Editing a minibinder against a diguanylate cyclase

The target was a diguanylate cyclase, or possibly one domain of it, from an unclassified member of candidate division Zixibacteria.

Target sequence: MLCYRSQRDIGANPSSGLPGAAAIEADVDRRVKTSEDFAVCYVDLDNFKAYNDYYGYIYGDKVIRMTATIIRDTVLDLVQDGFIGHIGGDDFVFNVPSLKSVLVSESIIDTFDKMIVAKYNDSDIKRGFIEVANRAGYAERFPIMTISIAIFPNRKVRFTHLGEISHMMADLKKYTKSYPGSNYRVERRAKY

Starting binder sequence: MSKESIENIVETAVYFAEGRSEEELKELLELFKKKLEFYEKRGEKYKASVYRKAVEAIEEEMKK

Computed backbone of the complex, before any changes:
Amino acid sequence: MLCYRSQRDIGANPSSGLPGAAAIEADVDRRVKTSEDFAVCYVDLDNFKAYNDYYGYIYGDKVIRMTATIIRDTVLDLVQDGFIGHIGGDDFVFNVPSLKSVLVSESIIDTFDKMIVAKYNDSDIKRGFIEVANRAGYAERFPIMTISIAIFPNRKVRFTHLGEISHMMADLKKYTKSYPGSNYRVERRAKY
Amino acid sequence: MSKESIENIVETAVYFAEGRSEEELKELLELFKKKLEFYEKRGEKYKASVYRKAVEAIEEEMKK
């Protein structure tokens, strides 16, 4: 392990203590420079805004901290040279060997789905949704929060830096989030 | 984990198996066999069938 690669205070996200966007980019650059067979994995929470609108930001922050802990502990438990970062809000990244990306993602999803239940009142869980007023003032139903993971392997089609895949990240995240429940997707197409 | 993620597992196994060394394929196979055994013991027939197909796909790649 490279000790100097531990969390850097100036780049750390104050909500989670995880390295921020600059550190994420540096880790990707390091792995590209050393020709590693790795994947960049983007994580976000489905319906997190609705949760905040309903329960308030203090409870939303507790969900963010829980999510950060789940990702960090899972990656550190399963991967020797893994990296975890927090872009902001409900957006996280982890970098792991490509072969482990699915198993890490499955473990994160399983743990999140079990633990998120405790972040809702019993009645809301039993009902299966919360209601939040939309911008028009009408009640809109939002399901219990789920987690979405977009996986970008740097294995068969090699990107040289994070910016090359930024547009595809939005598309894959949108596609992944269009399905009900917690989900992950691997970008398998040669479009980098 | 969603139904769509489960159904995507075979395609993911094929994707990661292509072009791998024999040593890497054995490692990948072991990981997927453990998941297959896990779901078989729990009686989760659909998930087990998906992982069984994934194991078969990795084994087919090993024959190349």

All structures and outcomes here were predicted by computer, and none was checked in the lab.

Mutant 1. R20→K, in the loop after the binder's first helix, was predicted to bind worse than the starting design. The edit kept the positive charge but traded arginine's broad guanidinium group for an amine. Neither version could be placed reliably on the target, so there were no contacts to explain the difference. The starting design remained the running best.

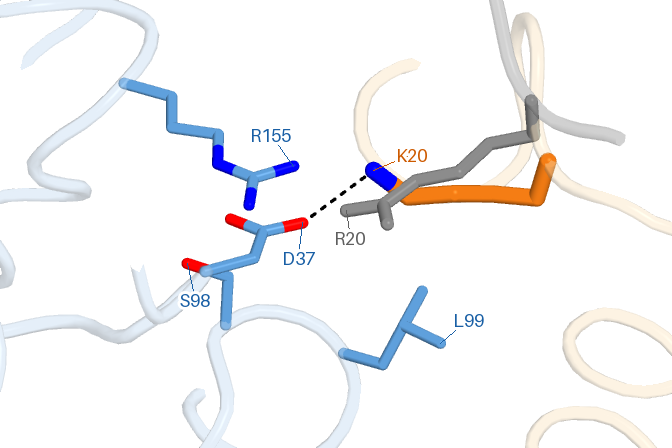
R20→K, with the old side chain in gray, the new one in orange, and target residues D37, S98, L99 and R155 in blue. Throughout, dashed lines are the polar contacts of just the one model drawn; the discussion ignores those that don't recur across predictions.

Mutant 2. K35→R, in the binder's second helix, was predicted to bind better and became the running best. The binder now settled into a definite position, with R35 lying against target L103 and forming salt bridges to target E106 and D110. Arginine can donate hydrogen bonds across a wider face than lysine, which probably suited two carboxylates a helical turn apart.

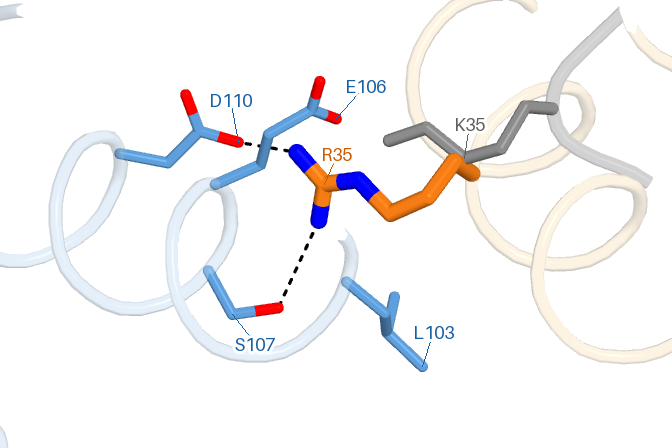
K35→R beside target L103, E106, S107 and D110.

Mutant 3. With I9→R in the first helix, predicted binding was about the same. Isoleucine had only grazed target E106 and Y184, whereas arginine rested on Y184 and hydrogen bonded to its backbone and to target N183. Other contacts appeared too, but binder M1 and S2 lost their hold on target E106, Y184 and S182. The gains and losses may have cancelled, and I9 stayed.

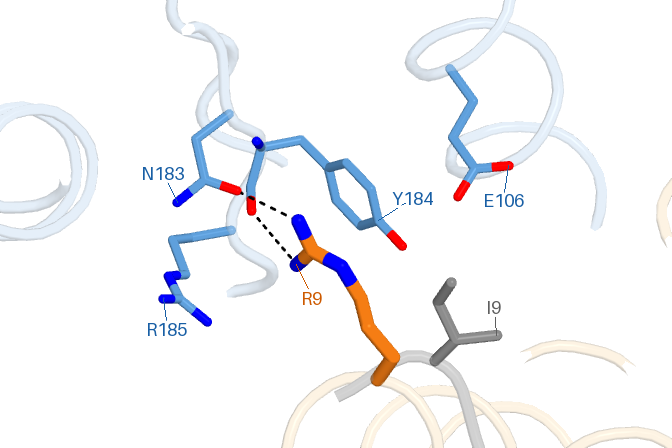
I9→R with target E106, N183, Y184 and R185.

Mutant 4. T12→I, also in the first helix, was predicted to bind far better and was carried forward. Threonine had scarcely reached target V102, V186 and R188, while isoleucine packed against V186 on a target strand. Binder F38 also gained contact with target D110, though binder E4 and F16 lost contacts with target R185 and V102, respectively. A larger, wholly nonpolar side chain probably matched this valine surface better than one carrying a hydroxyl.

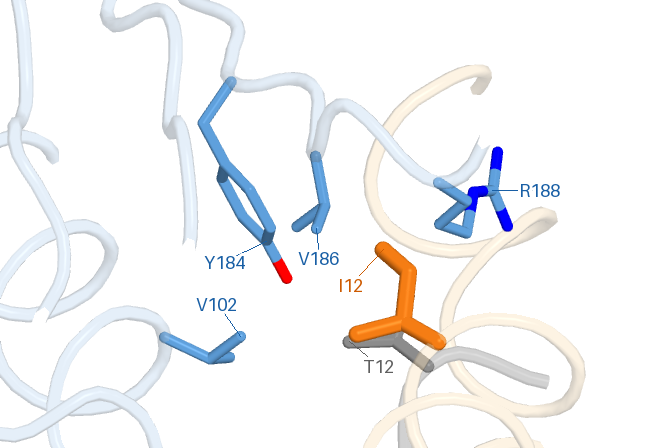
T12→I among target V102, Y184, V186 and R188.

Mutant 5. The combination S2→Y/N8→Q/Y15→V/G19→Y was predicted to bind far worse and was dropped. It had no dependable placement on the target. Previously, binder Y15 had spread across target P153, K156, V186 and R188, and binder S2 had hydrogen bonded to the backbone of target S182, while binder N8 and G19 offered little contact. Shrinking the aromatic ring or replacing a flexible loop glycine could have hurt, but no edit could be singled out.

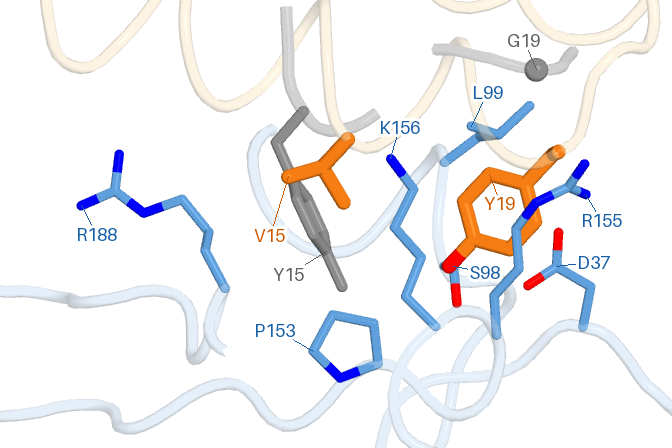
Y15→V/G19→Y, laid onto the earlier design's pose, near target residues including P153, R155, K156 and R188.

Mutant 6. S5→T, early in the first helix, gave a design predicted to bind better, which took over as the running best. Threonine kept serine's packing on target Y184 and its hydrogen bond to that residue's backbone, but met target N183 through packing instead of a hydrogen bond. The extra methyl group may have improved the fit while preserving the hydroxyl. Contacts shifted elsewhere too, with binder F16 exchanging target L99 for V102.

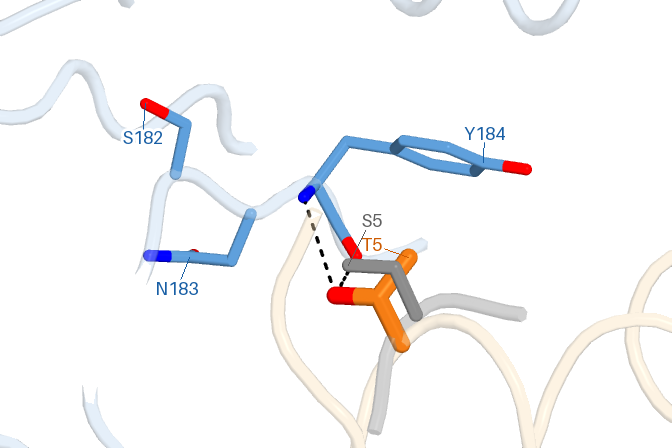
S5→T next to target S182, N183 and Y184.

Mutant 7. T5→V/Y15→M/E18→D/R20→A was predicted to bind much worse and was discarded. Valine still packed but had no hydroxyl for the backbone of target Y184, and methionine missed target P153. In the binder's loop, the shorter D18 lost the salt bridge to target K156, and A20 gave up both the salt bridge to target D37 and the packing on target L99 and R155. Every edit removed something, so the damage may have been cumulative.

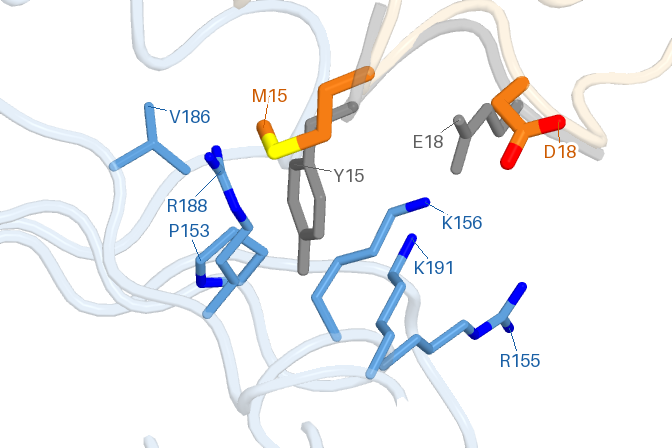
Y15→M/E18→D with target P153, R155, K156, V186, R188 and K191.

Mutant 8. For E4→G/E11→R/E18→D/L31→E, predicted binding was far worse, leaving the running best unchanged. G4 lost the contact with target Y179, and R11 lost the salt bridge to target R188, whose charge it now shared. E31 paired with target K100 but no longer covered target L103. D18 did keep a salt bridge to target K156 this time. The new charge pairs apparently could not offset the losses, although the edits' separate effects were unknown.

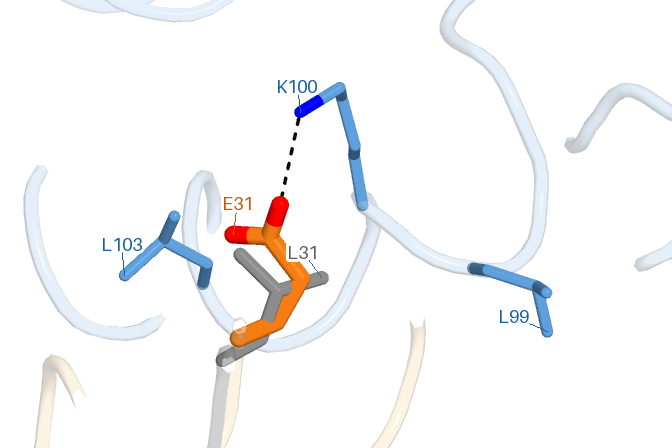
L31→E facing target L99, K100 and L103.

Mutant 9. E11→K/F16→D/E18→Y/L31→A was predicted to bind far worse and was not kept. Its position on the target became uncertain. Binder F16 had nestled among target S98, V102, P153 and V186, a mostly nonpolar patch where burying an aspartate would be costly. That was only one plausible cause, since the mutant also removed the glutamates paired with target R188 and K156 and the leucine resting on target K100 and L103.

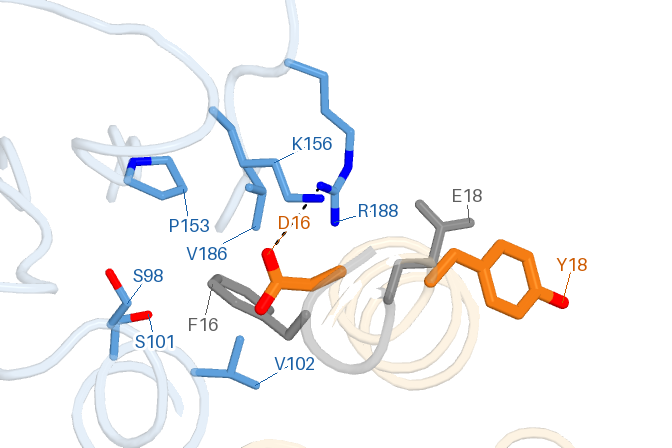
F16→D/E18→Y with target residues including V102, P153, K156 and V186.

Mutant 10. E27→N, in the second helix, was predicted to bind worse, so E27 was retained. The glutamate had only brushed target L99 and K100, and asparagine made no lasting contact. Binder F16 and R20 even gained contacts with target L99 and S98, respectively. These changes did not account for the decline.

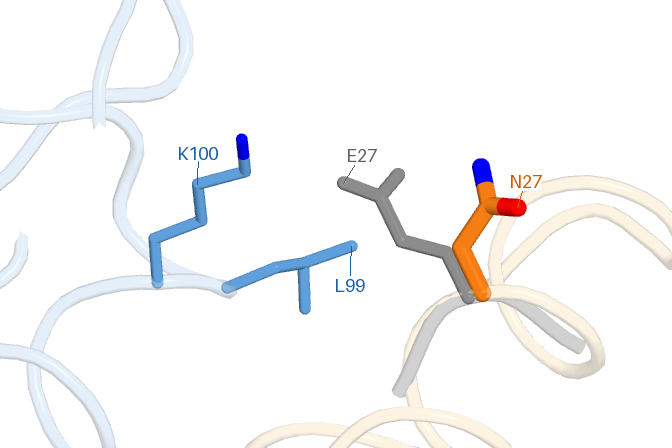
E27→N near target L99 and K100.

Mutant 11. L31→S, further along that helix, left predicted binding essentially unchanged and was not adopted here. Leucine had touched target K100 and L103, while serine reached only L103. Binder F16 and F32 gained packing on target L99 and V102, and binder Y39 hydrogen bonded to target E106, though the backbone of binder Y15 let go of target K156. A small side chain may have let its neighbors settle closer and compensate.

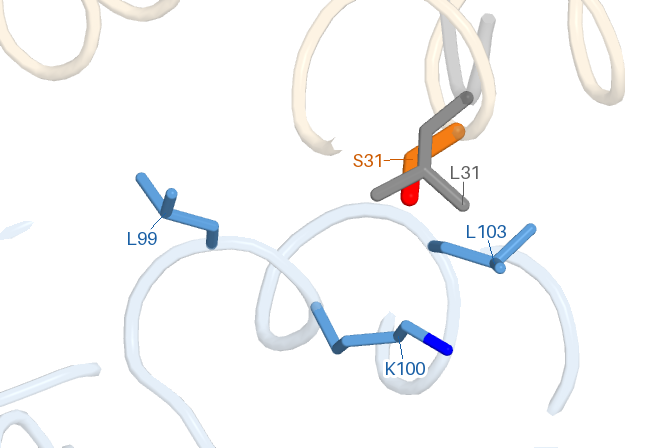
L31→S alongside target L99, K100 and L103.

Mutant 12. The single edit M1→H, at the binder's N terminus, was predicted to bind far worse and was rejected. Methionine had lain against target E106 and Y184, but histidine merely skimmed target Y179. Binder S2 lost its packing on target G181 and its backbone hydrogen bond with target S182, and binder E4 came off Y179. The flexible, nonpolar methionine seemed to anchor this whole end in a way the more polar ring could not.

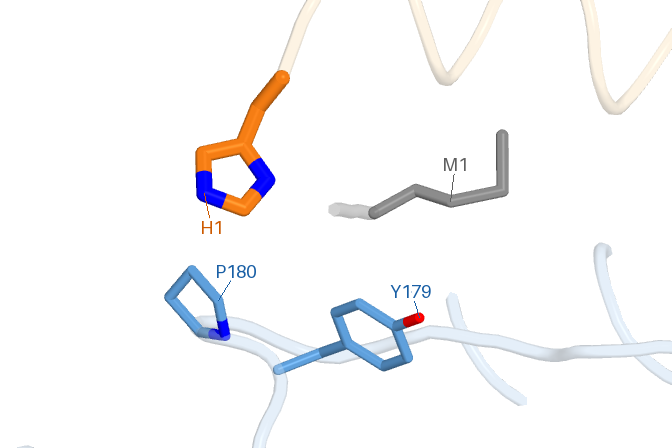
M1→H, with the old binder laid onto the new pose, near target Y179 and P180.

Mutant 13. L31→S/K34→I/R42→N/K47→V was predicted to bind better, and all four edits entered the running best. I34 packed on target L103, where lysine had made no stable contact, and N42 removed a positive charge that had sat near target K114. Position 47, in the third helix, stayed clear of the target. S31 behaved much as in mutant 11, where it was neutral alone. Added nonpolar packing and reduced repulsion were therefore likely contributors, but neither was isolated.

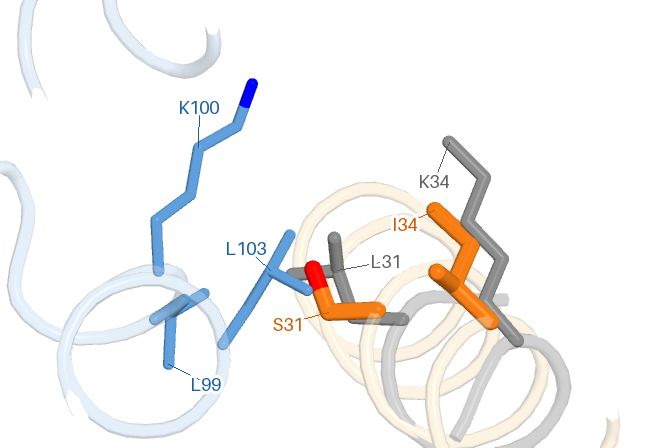
L31→S/K34→I opposite target L99, K100 and L103.

Mutant 14. K53→E, in the third helix, was predicted to bind about as well as the running best and was not carried forward. Neither side chain engaged the target, which probably explained why even a charge reversal mattered so little.

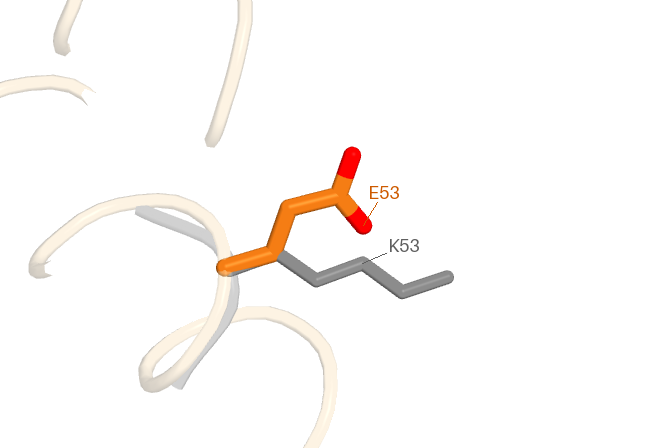
K53→E, with no target residue close enough to be drawn.

Mutant 15. With Y51→T, also in the third helix, the binder was predicted to bind better and became the running best. Tyrosine had packed against target E106 and hydrogen bonded to it, whereas threonine made no persistent contact, and nothing was gained elsewhere. The contacts thus did not explain the improvement. Less crowding around E106, which binder M1, R35 and Y39 also touched, was one untested possibility.

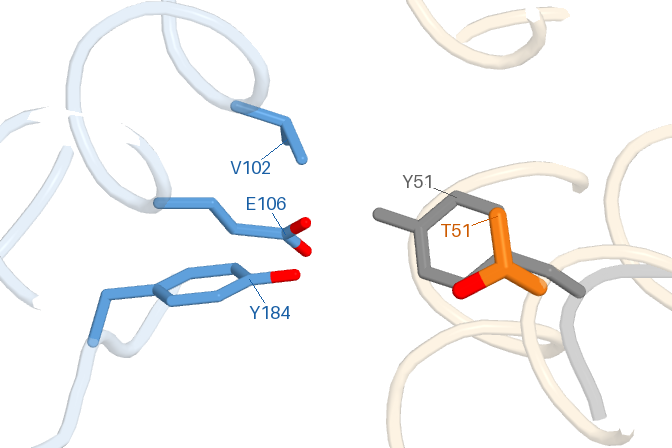
Y51→T with target V102, E106 and Y184.

Mutant 16. V10→F/I12→T/S31→F/R35→K was predicted to bind far worse and was set aside. T12 lost isoleucine's packing on target Y184 and V186. K35 still lay on target L103 and E106 but lacked the salt bridge to E106 and the hydrogen bond to target S107. F31 broadened its contact to target L99 and K100, and position 10 stayed off the interface. Undoing the edits of mutants 2 and 4 was the likeliest cause, though the phenylalanines could have contributed.

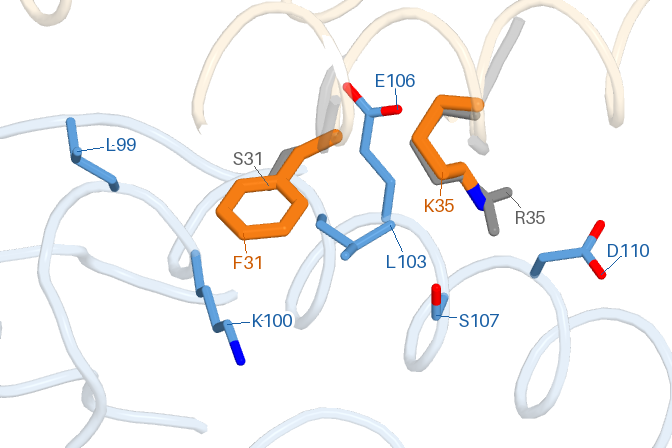
S31→F/R35→K beside target L99, K100, L103, E106, S107 and D110.

Mutant 17. E27→R made no appreciable difference to predicted binding, and the running best stood. Arginine lost glutamate's glancing contact with target L99 and K100, while binder E11 gained packing on target R188. Because reversing the charge was tolerated here, simple loss of the negative charge was an unconvincing explanation for mutant 10, although the two backgrounds differed.

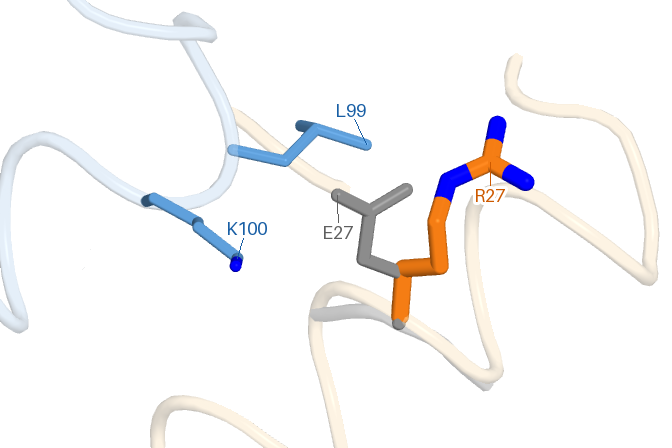
E27→R near target L99 and K100.

Mutant 18. R20→N was predicted to bind about equally well and was not taken up. Arginine had formed a salt bridge with target D37, hydrogen bonded to target S98 and packed on target L99 and R155, but it also brought its charge close to that of R155. Asparagine simply hydrogen bonded to R155, and binder E11, Y15 and F16 gained contacts. Those gains and the relief of repulsion may have balanced the losses.

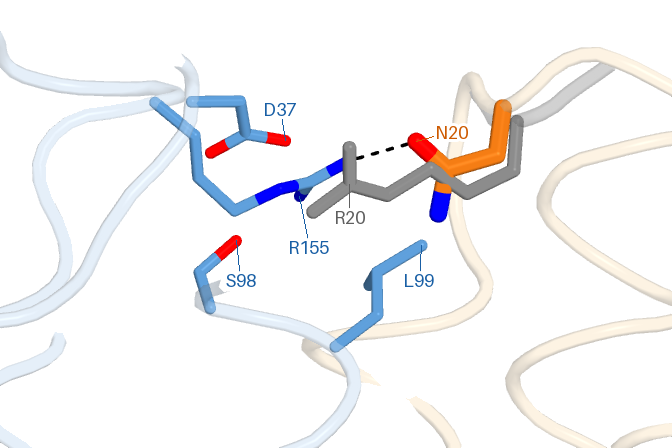
R20→N among target D37, S98, L99 and R155.

The best design overall was mutant 15, which carried S5→T/T12→I/L31→S/K34→I/K35→R/R42→N/K47→V/Y51→T. It was predicted to bind far better than the starting design, with a confidently modelled interface.

Final sequence: MSKETIENIVEIAVYFAEGRSEEELKELLESFKIRLEFYEKNGEKYVASVTRKAVEAIEEEMKK

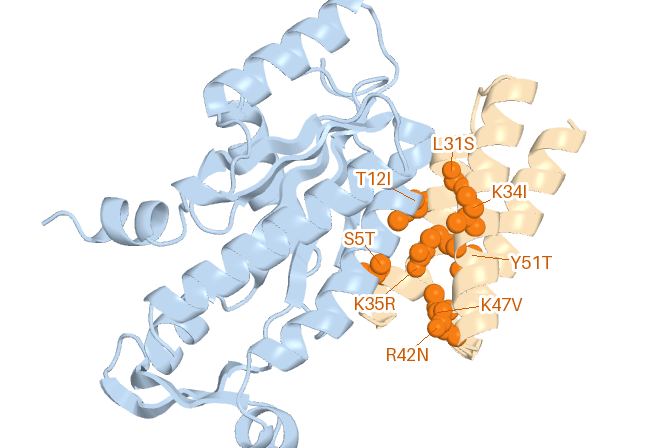
The whole final complex, with the target in pale blue, the binder in pale orange, and side chains that differ from the start as orange spheres.

The predictions favored a binder that covered the target's nonpolar residues with two helices and matched the charges around them. The best evidence came from single edits. These supported isoleucine at binder position 12 against target V186, arginine at 35 beside target E106, threonine at 5 on target N183 and Y184, and methionine at 1 against target E106, I109 and Y184.

Other preferences rested on contacts and combined edits, so they were less certain. The binder's aromatic Y15 and F16 together covered target V102, P153 and V186, its nonpolar I34 met target L103, and its acidic E11 paired with target R188. A small serine sufficed at binder position 31, position 20 accepted arginine or asparagine, and position 51 did better with threonine than with a tyrosine that touched the target.

The predictions argued against returning to threonine at binder position 12 or lysine at 35, and against histidine at 1. Lysine at 20 and asparagine at 27 also fared worse, for unclear reasons. More tentatively, they disfavored shrinking or charging the binder's aromatics at 15 and 16, and placing positive side chains next to target R188 or K114.